Mutating a minibinder against an ECF sigma factor

The target, an ECF-subfamily RNA polymerase sigma-70 factor from Eubacteriales (possibly one domain of it): MEQALIEKIKNKDQEAFRQLYESLSDYALRTAYAITGNDANASDAVQETFIRIYYHIGSYDISKPFKPWFYRILVNECNRLMKKTMKISFLSDYLENSPDFKTNDSYRFQEYEELYKALKKLSDIHRIPIVLKYLSGFTDEESAQILDINVNTLKSRVHKAKAKLKKTMESSLEGGINNG

The starting binder, 64 residues long: MNIAELSDDEKRRYFLRFSRYLPPPAWRAVYERYSPLFPGLSPREALYAAIMARLRRRRRRRRR

Computed backbone of the complex, before any changes:
Amino acid sequence: MEQALIEKIKNKDQEAFRQLYESLSDYALRTAYAITGNDANASDAVQETFIRIYYHIGSYDISKPFKPWFYRILVNECNRLMKKTMKISFLSDYLENSPDFKTNDSYRFQEYEELYKALKKLSDIHRIPIVLKYLSGFTDEESAQILDINVNTLKSRVHKAKAKLKKTMESSLEGGINNG
Amino acid sequence: MNIAELSDDEKRRYFLRFSRYLPPPAWRAVYERYSPLFPGLSPREALYAAIMARLRRRRRRRRR
């Protein structure tokens, strides 16, 4: 779908660039938010990513999938920003200070908050691969390409991340049950 | 494995549940940071306008 659009963007077609932005910006923000845990860092990472795309699309190899190339840039920007601002605490601020979350879905925010707390406890080496696999929907091969690591290393990190995430979330749920 | 092809609960655990609640938080920060610069635009539009403003600023400098 995107090959003709990419060629136009390589030629600095602004309408084609806008179309790319509109097709990817939501997904990019979700991924950046899950990686950084900070909505300001997520928006900054997305902004820098599209600026880098504009200037570096000429180096993109069109014989290879575009989304893994795009997400490699996005992940690199997330990592750069996280080195400058490492604390993640805004999810609870978000839930408390956002009127849009006073709907019938408030108990779903509790489950979501627990998942997000569990993701926050993972190191970057484990959090980023599991986000790419399960929130962004990439394959093992695509995720390895995005992270510039071999596939076996990616698979090992995902396996460990899943085990840690499951254990953290099961401990949180089981803490309320005392009668077997 | 076939996580995407599994039960409705497994399809929902990480990906679909996140999709309901991620966009508003991320777009709120975009709104707060960029809406004063671009009144009347949605958060998505405001971020795009901010990107284009930075790109246009660099082009103007090169022409001078």
């Amino acid at each position: 779908m995107e090959q003709a659009l990419i060629e136009k963007i390589k030629n600095k077609d602004q309408e084609a660039f806008r179309q790319l932005y509109e097709s990817l910006s939501d997904y990019a923000l979700r991924t950046a938010y899950a990686i950084t845990g900070n909505d300001a860092n997520a928006s900054d990472a997305v902004q820098e990513t599209f600026i880098r795309i504009y200037y570096h699309i000429g180096s993109y190899d069109i014989s290879k999938p575009f989304k893994p190339w795009f997400y490699r840039i996005l992940v690199n920007e997330c990592n750069r920003l996280m080195k400058k601002t490492m604390k993640i605490s805004f999810l609870s601020d978000y839930l408390e200070n956002s009127p849009d979350f006073k709907t019938n879905d408030s108990y779903r925010f509790q489950e979501y908050e627990e998942l997000y707390k569990a993701l926050k406890k993972l190191s970057d080496i484990h959090r980023i691969p599991i986000v790419l696999k399960y929130l962004s929907g990439f394959t093992d091969e695509e995720s390895a390409q995005i992270l510039d690591i071999n596939v076996n290393t990616l698979k090992s990190r995902v396996h460990k991340a899943k085990a840690k995430l499951k254990k953290t979330m099961e401990s949180s749920l089981e803490g309320g049950i005392n009668n077997g | 494995m076939n996580i995407a092809e599994l039960s409705d609960d497994e399809k929902r655990r990480y990906f679909l549940r996140f999709s309901r609640y991620l966009p508003p938080p991320a777009w709120r920060a975009v709104y707060e940071r960029y809406s004063p610069l671009f009144p009347g635009l949605s958060p998505r539009e405001a971020l795009y306008a901010a990107i284009m403003a930075r790109l246009r600023r660099r082009r103007r400098r090169r022409r001078r």

The site is mostly helical and has three parts. The binder's first helix lies against a largely hydrophobic patch formed by the target's Y112, L115, Y116, Y134 and L135, then runs past the target's D26, L29 and R30. The second helix covers the target's F17, Y21, F50 and I51, with acidic residues nearby. Every structure and every change in binding described here comes from prediction, not measurement. Each mutant is built on the best design so far, the incumbent, and compared with it.

1. F18H leaves predicted affinity about level. In the first helix, the binder's F18 packs against the target's Y112, L115, Y116 and L135. The smaller, more polar histidine keeps only Y112, adding a backbone hydrogen bond to it. The pose shifts, and the binder's Y21 and R28 lose contacts with the target's R108 and S98. The contacts do not explain why this costs so little. F18 stays.

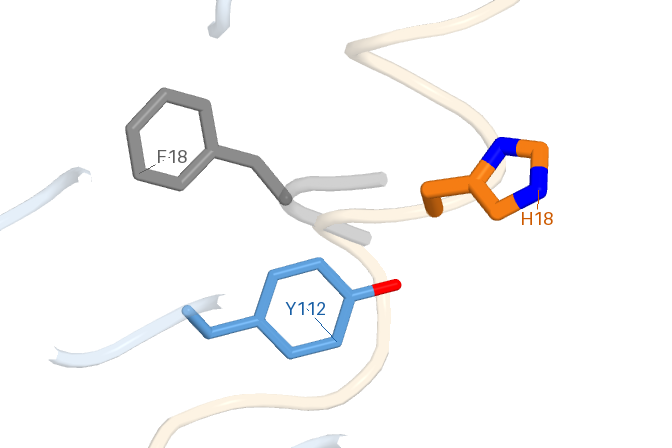
F18H beside the target's Y112, with the old binder laid onto the new pose, the old side chain gray, the new one orange and target residues blue. Only one of the repeated predictions is pictured each time, with dashes for its possible hydrogen bonds; the discussion ignores those that don't recur across predictions.

2. K11L is predicted to improve binding. The lysine, in the first helix, has no lasting contact with the target, whereas leucine packs against the target's Y134 and K162. The binder's D8 also gains packing and a hydrogen bond with Y134. Leucine probably suits the ring and the lysine's hydrocarbon stem, while removing a positive charge near K162. This mutant becomes the incumbent.

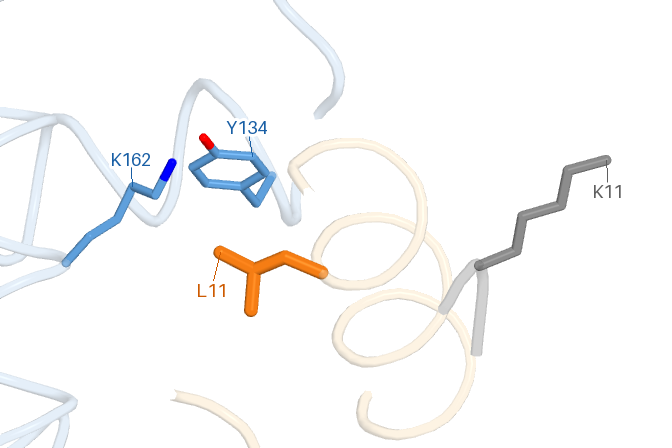
K11L with the target's Y134 and K162, the old binder superimposed on the new pose.

3. D8E makes no appreciable difference to the prediction. Either acid in this first-helix position packs on the target's Y134, hydrogen-bonds to it and forms a salt bridge with K162, so the extra methylene seems easily accommodated. The binder's L22 also picks up the target's Y116, but the incumbent stands.

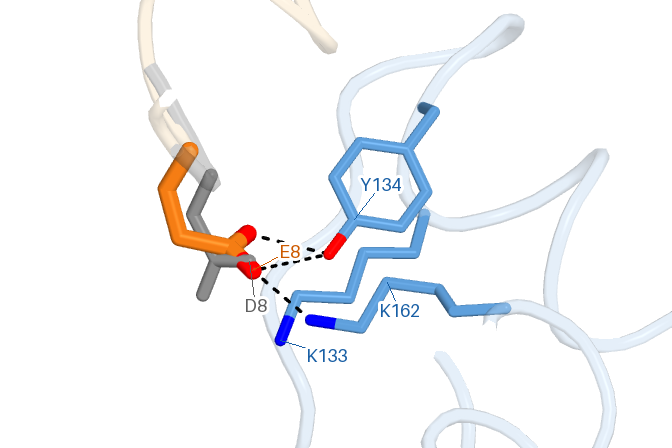
D8E near the target's K133, Y134 and K162.

4. Y48F comes out even in the prediction. With or without its hydroxyl, this ring on the second helix rests on the target's F17, R18 and Y21. The hydroxyl therefore appears dispensable, though removing it brings no gain, and Y48 remains.

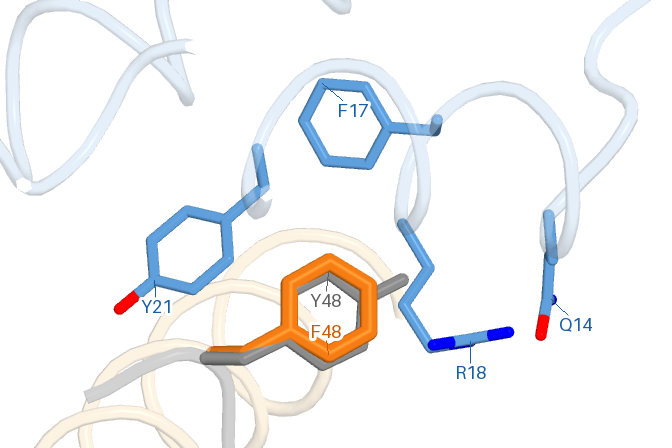
Y48F among the target's Q14, F17, R18 and Y21.

5. With P23L, predicted affinity rises. The proline in the first helix makes no steady contact, but leucine reaches the target's D26 and R30. Even charged residues offer methylene groups to pack against, which may be the benefit here. Farther off, the binder's A4 and R58 gain contacts with the target's E170 and I51. L23 joins L11 in the incumbent.

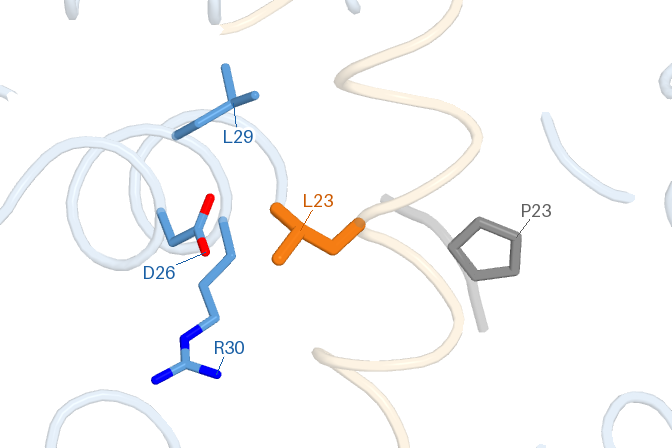
P23L with the target's D26, L29 and R30, the old binder overlaid on the new pose.

6. R17Y is expected neither to help nor to hurt. Arginine and tyrosine both pack on the target's Y112 from the first helix, so a ring seems to offer no advantage. The binder's I3 and L6 gain contacts with the target's L173 and K166, while its S19 leaves L135. The mutation is not kept.

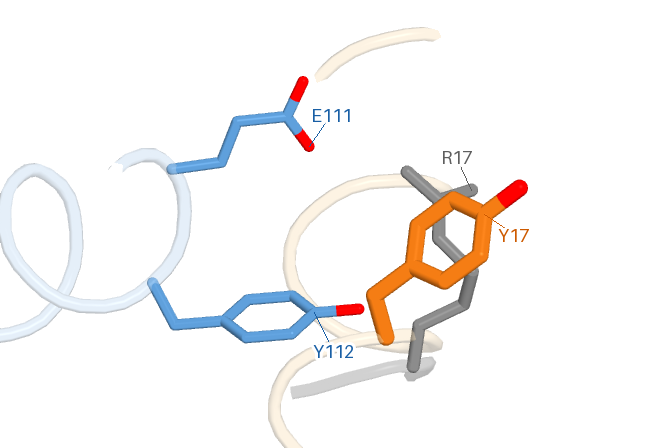
R17Y next to the target's E111 and Y112.

7. Predicted binding holds steady with I3V. In the binder's N-terminal loop, valine still reaches the target's M169 despite having one carbon fewer. Small changes elsewhere run both ways: the binder's R12, for example, gains a hydrogen bond to the backbone of the target's K133, while its A4 leaves E170. I3 is retained.

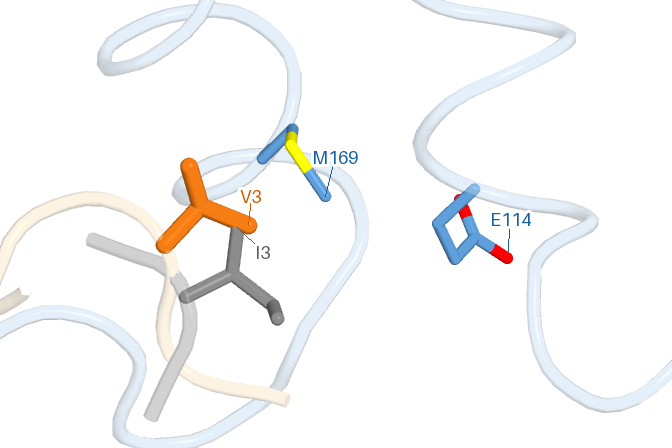
I3V near the target's E114 and M169.

8. Y21H has little effect on predicted affinity. The binder's Y21, in the first helix, packs against the target's R108 and Y112, and histidine keeps only Y112. The R108 contact apparently contributes little. The incumbent is unchanged.

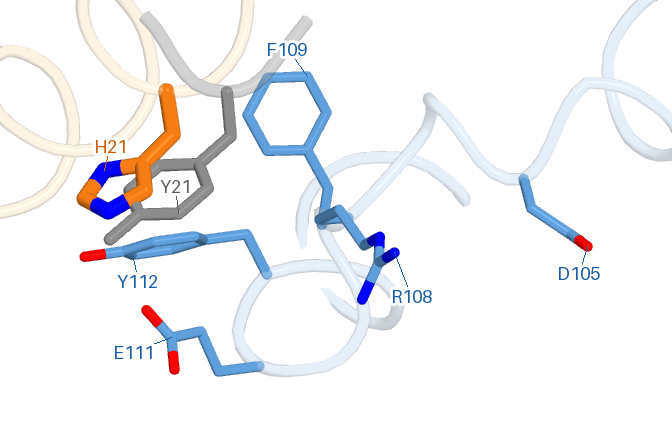
The binder's Y21H amid the target's D105, R108, F109, E111 and Y112.

9. Y48L also ties with the incumbent in the prediction. Leucine gives up the target's F17 but still packs on R18 and Y21, and its backbone hydrogen-bonds to that Y21. Together with Y48F, this suggests that the position can manage with a nonpolar side chain, aromatic or not. Tyrosine stays.

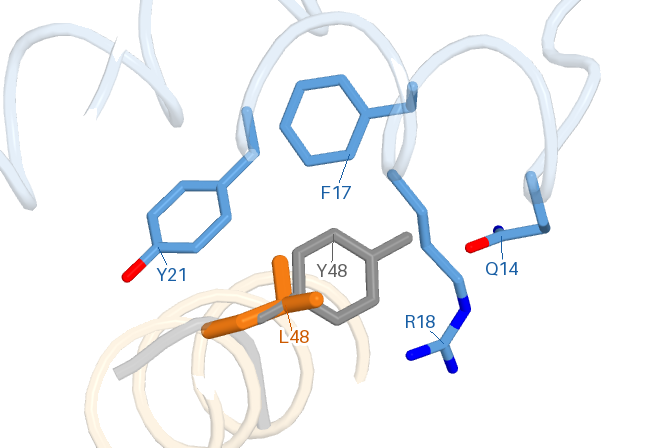
Y48L against the target's Q14, F17, R18 and Y21.

10. Y21F leaves the predicted stability of the complex much as it was. The binder's ring keeps the target's Y112 and trades R108 for F109. All three rings tried here touch Y112, which may be why they fare alike. The mutation is set aside.

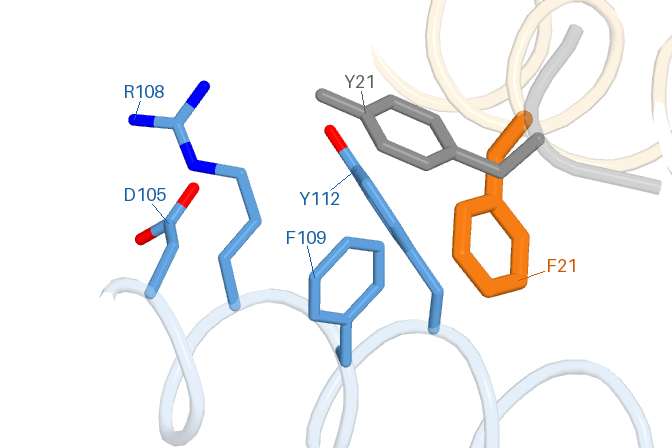
The binder's Y21F with the target's D105, R108, F109 and Y112.

11. A29R comes out neither ahead nor behind in the prediction. Alanine in the first helix already touches the target's D39, and arginine adds a salt bridge to it. The binder's Y34 also gains a hydrogen bond to the target's D44. Such polar pairs may barely repay the cost of shedding water and immobilizing a long side chain. A29 is kept.

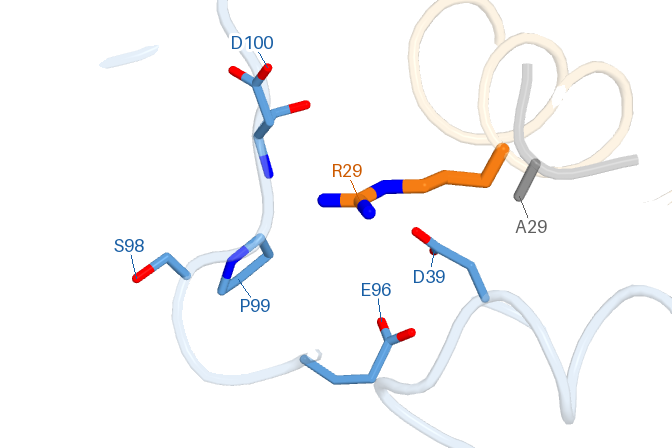
A29R near the target's D39, E96, S98, P99 and D100.

12. For F18W, predicted binding is about the same. Tryptophan preserves the phenylalanine's packing on the target's Y112, L115, Y116 and L119, reaches A34 and hydrogen-bonds to the backbone of Y112, while the binder's A4 loses the target's E170. Since histidine was also neutral, this position seems to accept rings of quite different sizes without rewarding extra contacts. F18 remains.

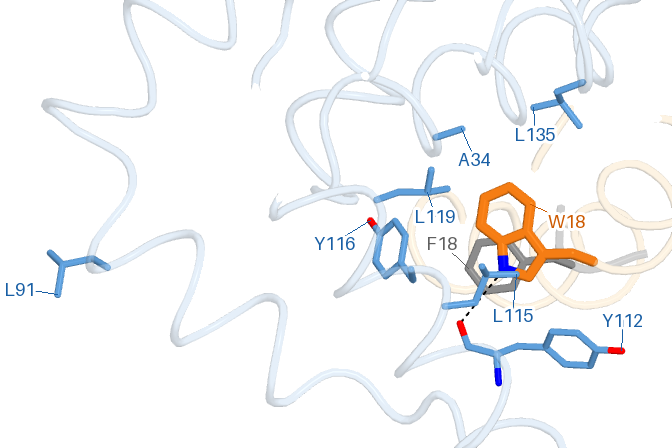
F18W surrounded by target residues including A34, Y112, L115, Y116 and L119.

13. N2M scarcely moves the prediction. Asparagine in the N-terminal loop only grazes the target's L173, and methionine finds no consistent partner, so its hydrophobic surface probably goes unused. The binder's Y14 loses contact with the target's Y112. The incumbent carries on.

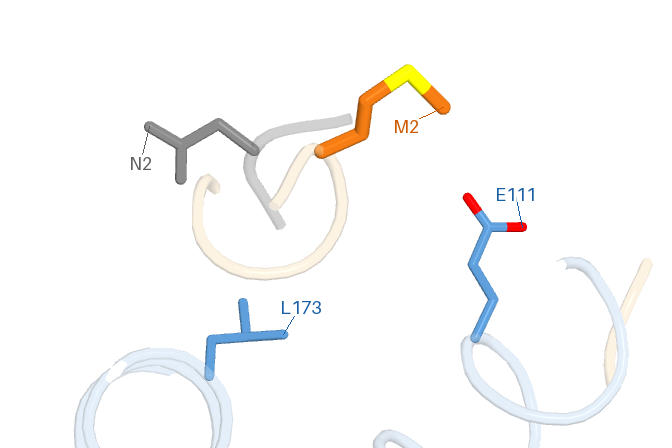
N2M with the target's E111 and L173.

14. R44I is predicted to destabilize the complex. From the second helix, the binder's R44 forms a salt bridge with the target's D26 and a hydrogen bond with S25. Isoleucine can make neither, although it keeps the packing and backbone hydrogen bond with the target's Y21. The likely lesson is that this spot needs arginine's charged tip as well as its stem. R44 stays.

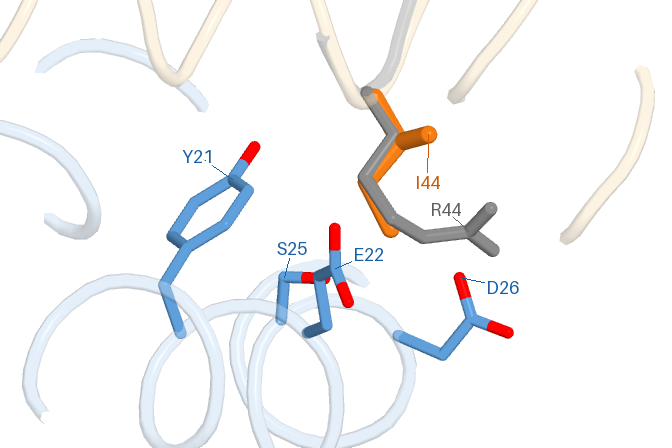
R44I facing the target's Y21, E22, S25 and D26.

15. M1G is neutral for predicted affinity. The binder's first residue merely brushes the target's L173, so there seems little to lose when glycine drops that contact. Elsewhere, the binder's Y21 gains the target's D105 and its R58 leaves I51. The mutation is not carried forward.

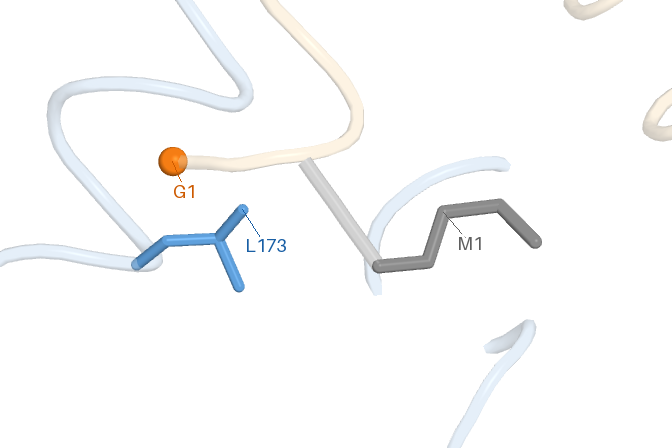
M1G near the target's L173, with the old binder laid onto the new pose.

16. P25L comes out ahead in the prediction. Neither the incumbent's proline nor the leucine touches the target consistently, and the only other change is that the binder's R58 loses the target's I51, so the contacts do not explain the gain. One possibility is that leucine, which has the backbone NH that proline lacks, helps the first helix hold a suitable shape. The incumbent now carries L11, L23 and L25.

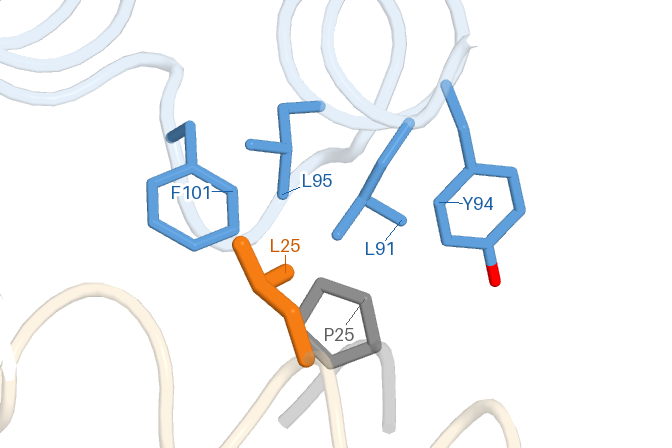
P25L with the target's L91, Y94, L95 and F101.

17. A26E is expected to hurt binding. Like the alanine, glutamate packs from the first helix against the target's L29 and Y33, but it brings a charge to that nonpolar surface and forms no salt bridge. The binder's F18, L22 and R44 lose their contacts with the target's L135, Y33 and E22 respectively, while its S19 gains a hydrogen bond to R30 and its L47 touches V46. Charge, bulk or both may be disturbing the fit. A26 is retained.

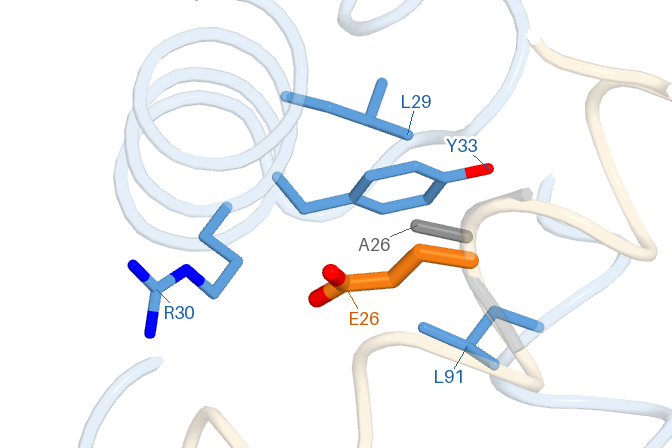
A26E beside the target's L29, R30, Y33 and L91.

18. D8E, tried on the present incumbent, again leaves predicted binding essentially unchanged. Glutamate reproduces the aspartate's packing and hydrogen bond with the target's Y134 and its salt bridge with K162. The binder's R54 and R58 gain packing on the target's Q47 and I51, while its R44 loses the salt bridge to E22. D8 stays.

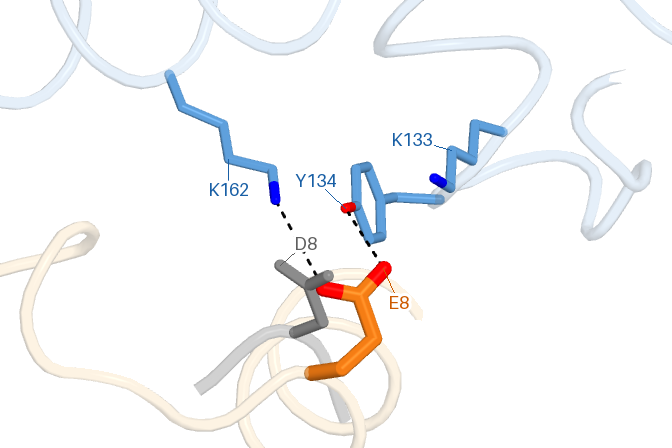
D8E with the target's K133, Y134 and K162.

The best design overall carries K11L, P23L and P25L. It is predicted to bind far better than the starting binder, and its interface is modelled with confidence.

Its sequence: MNIAELSDDELRRYFLRFSRYLLPLAWRAVYERYSPLFPGLSPREALYAAIMARLRRRRRRRRR

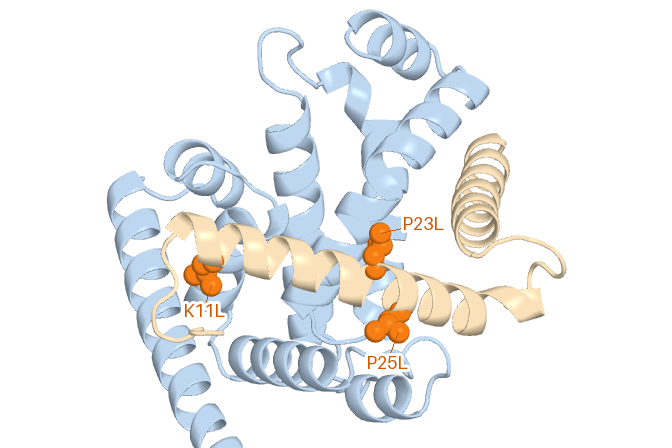
The final complex, with the target pale blue, the binder pale orange and the side chains that differ from the start as orange spheres.

Against this target, the predictions favor two largely hydrophobic contact faces with polar partners at their edges. On the binder's first helix, L11, Y14, F15 and F18 cover the target's patch around Y112, L115, Y134 and L135. On the second, L47, Y48, I51, M52 and L55 cover the region around the target's F17, Y21 and I51. Of these, only positions 11, 18 and 48 were varied, so the case for the rest comes from modelled contacts alone.

Leucine is favored at binder positions 11 and 23, where it adds packing, and over proline at 25, for less clear reasons. Position 44 favors arginine, which meets the target's S25 and D26, and position 26 favors small, uncharged alanine against the target's L29 and Y33. Either acid serves at binder position 8, several rings at 18 and 21, and a ring or leucine at 48. The predictions argue against stripping the polar tip from R44 or putting glutamate at 26, and they show no reward for an added salt bridge at 29 or for the changes tried at the binder's N-terminus.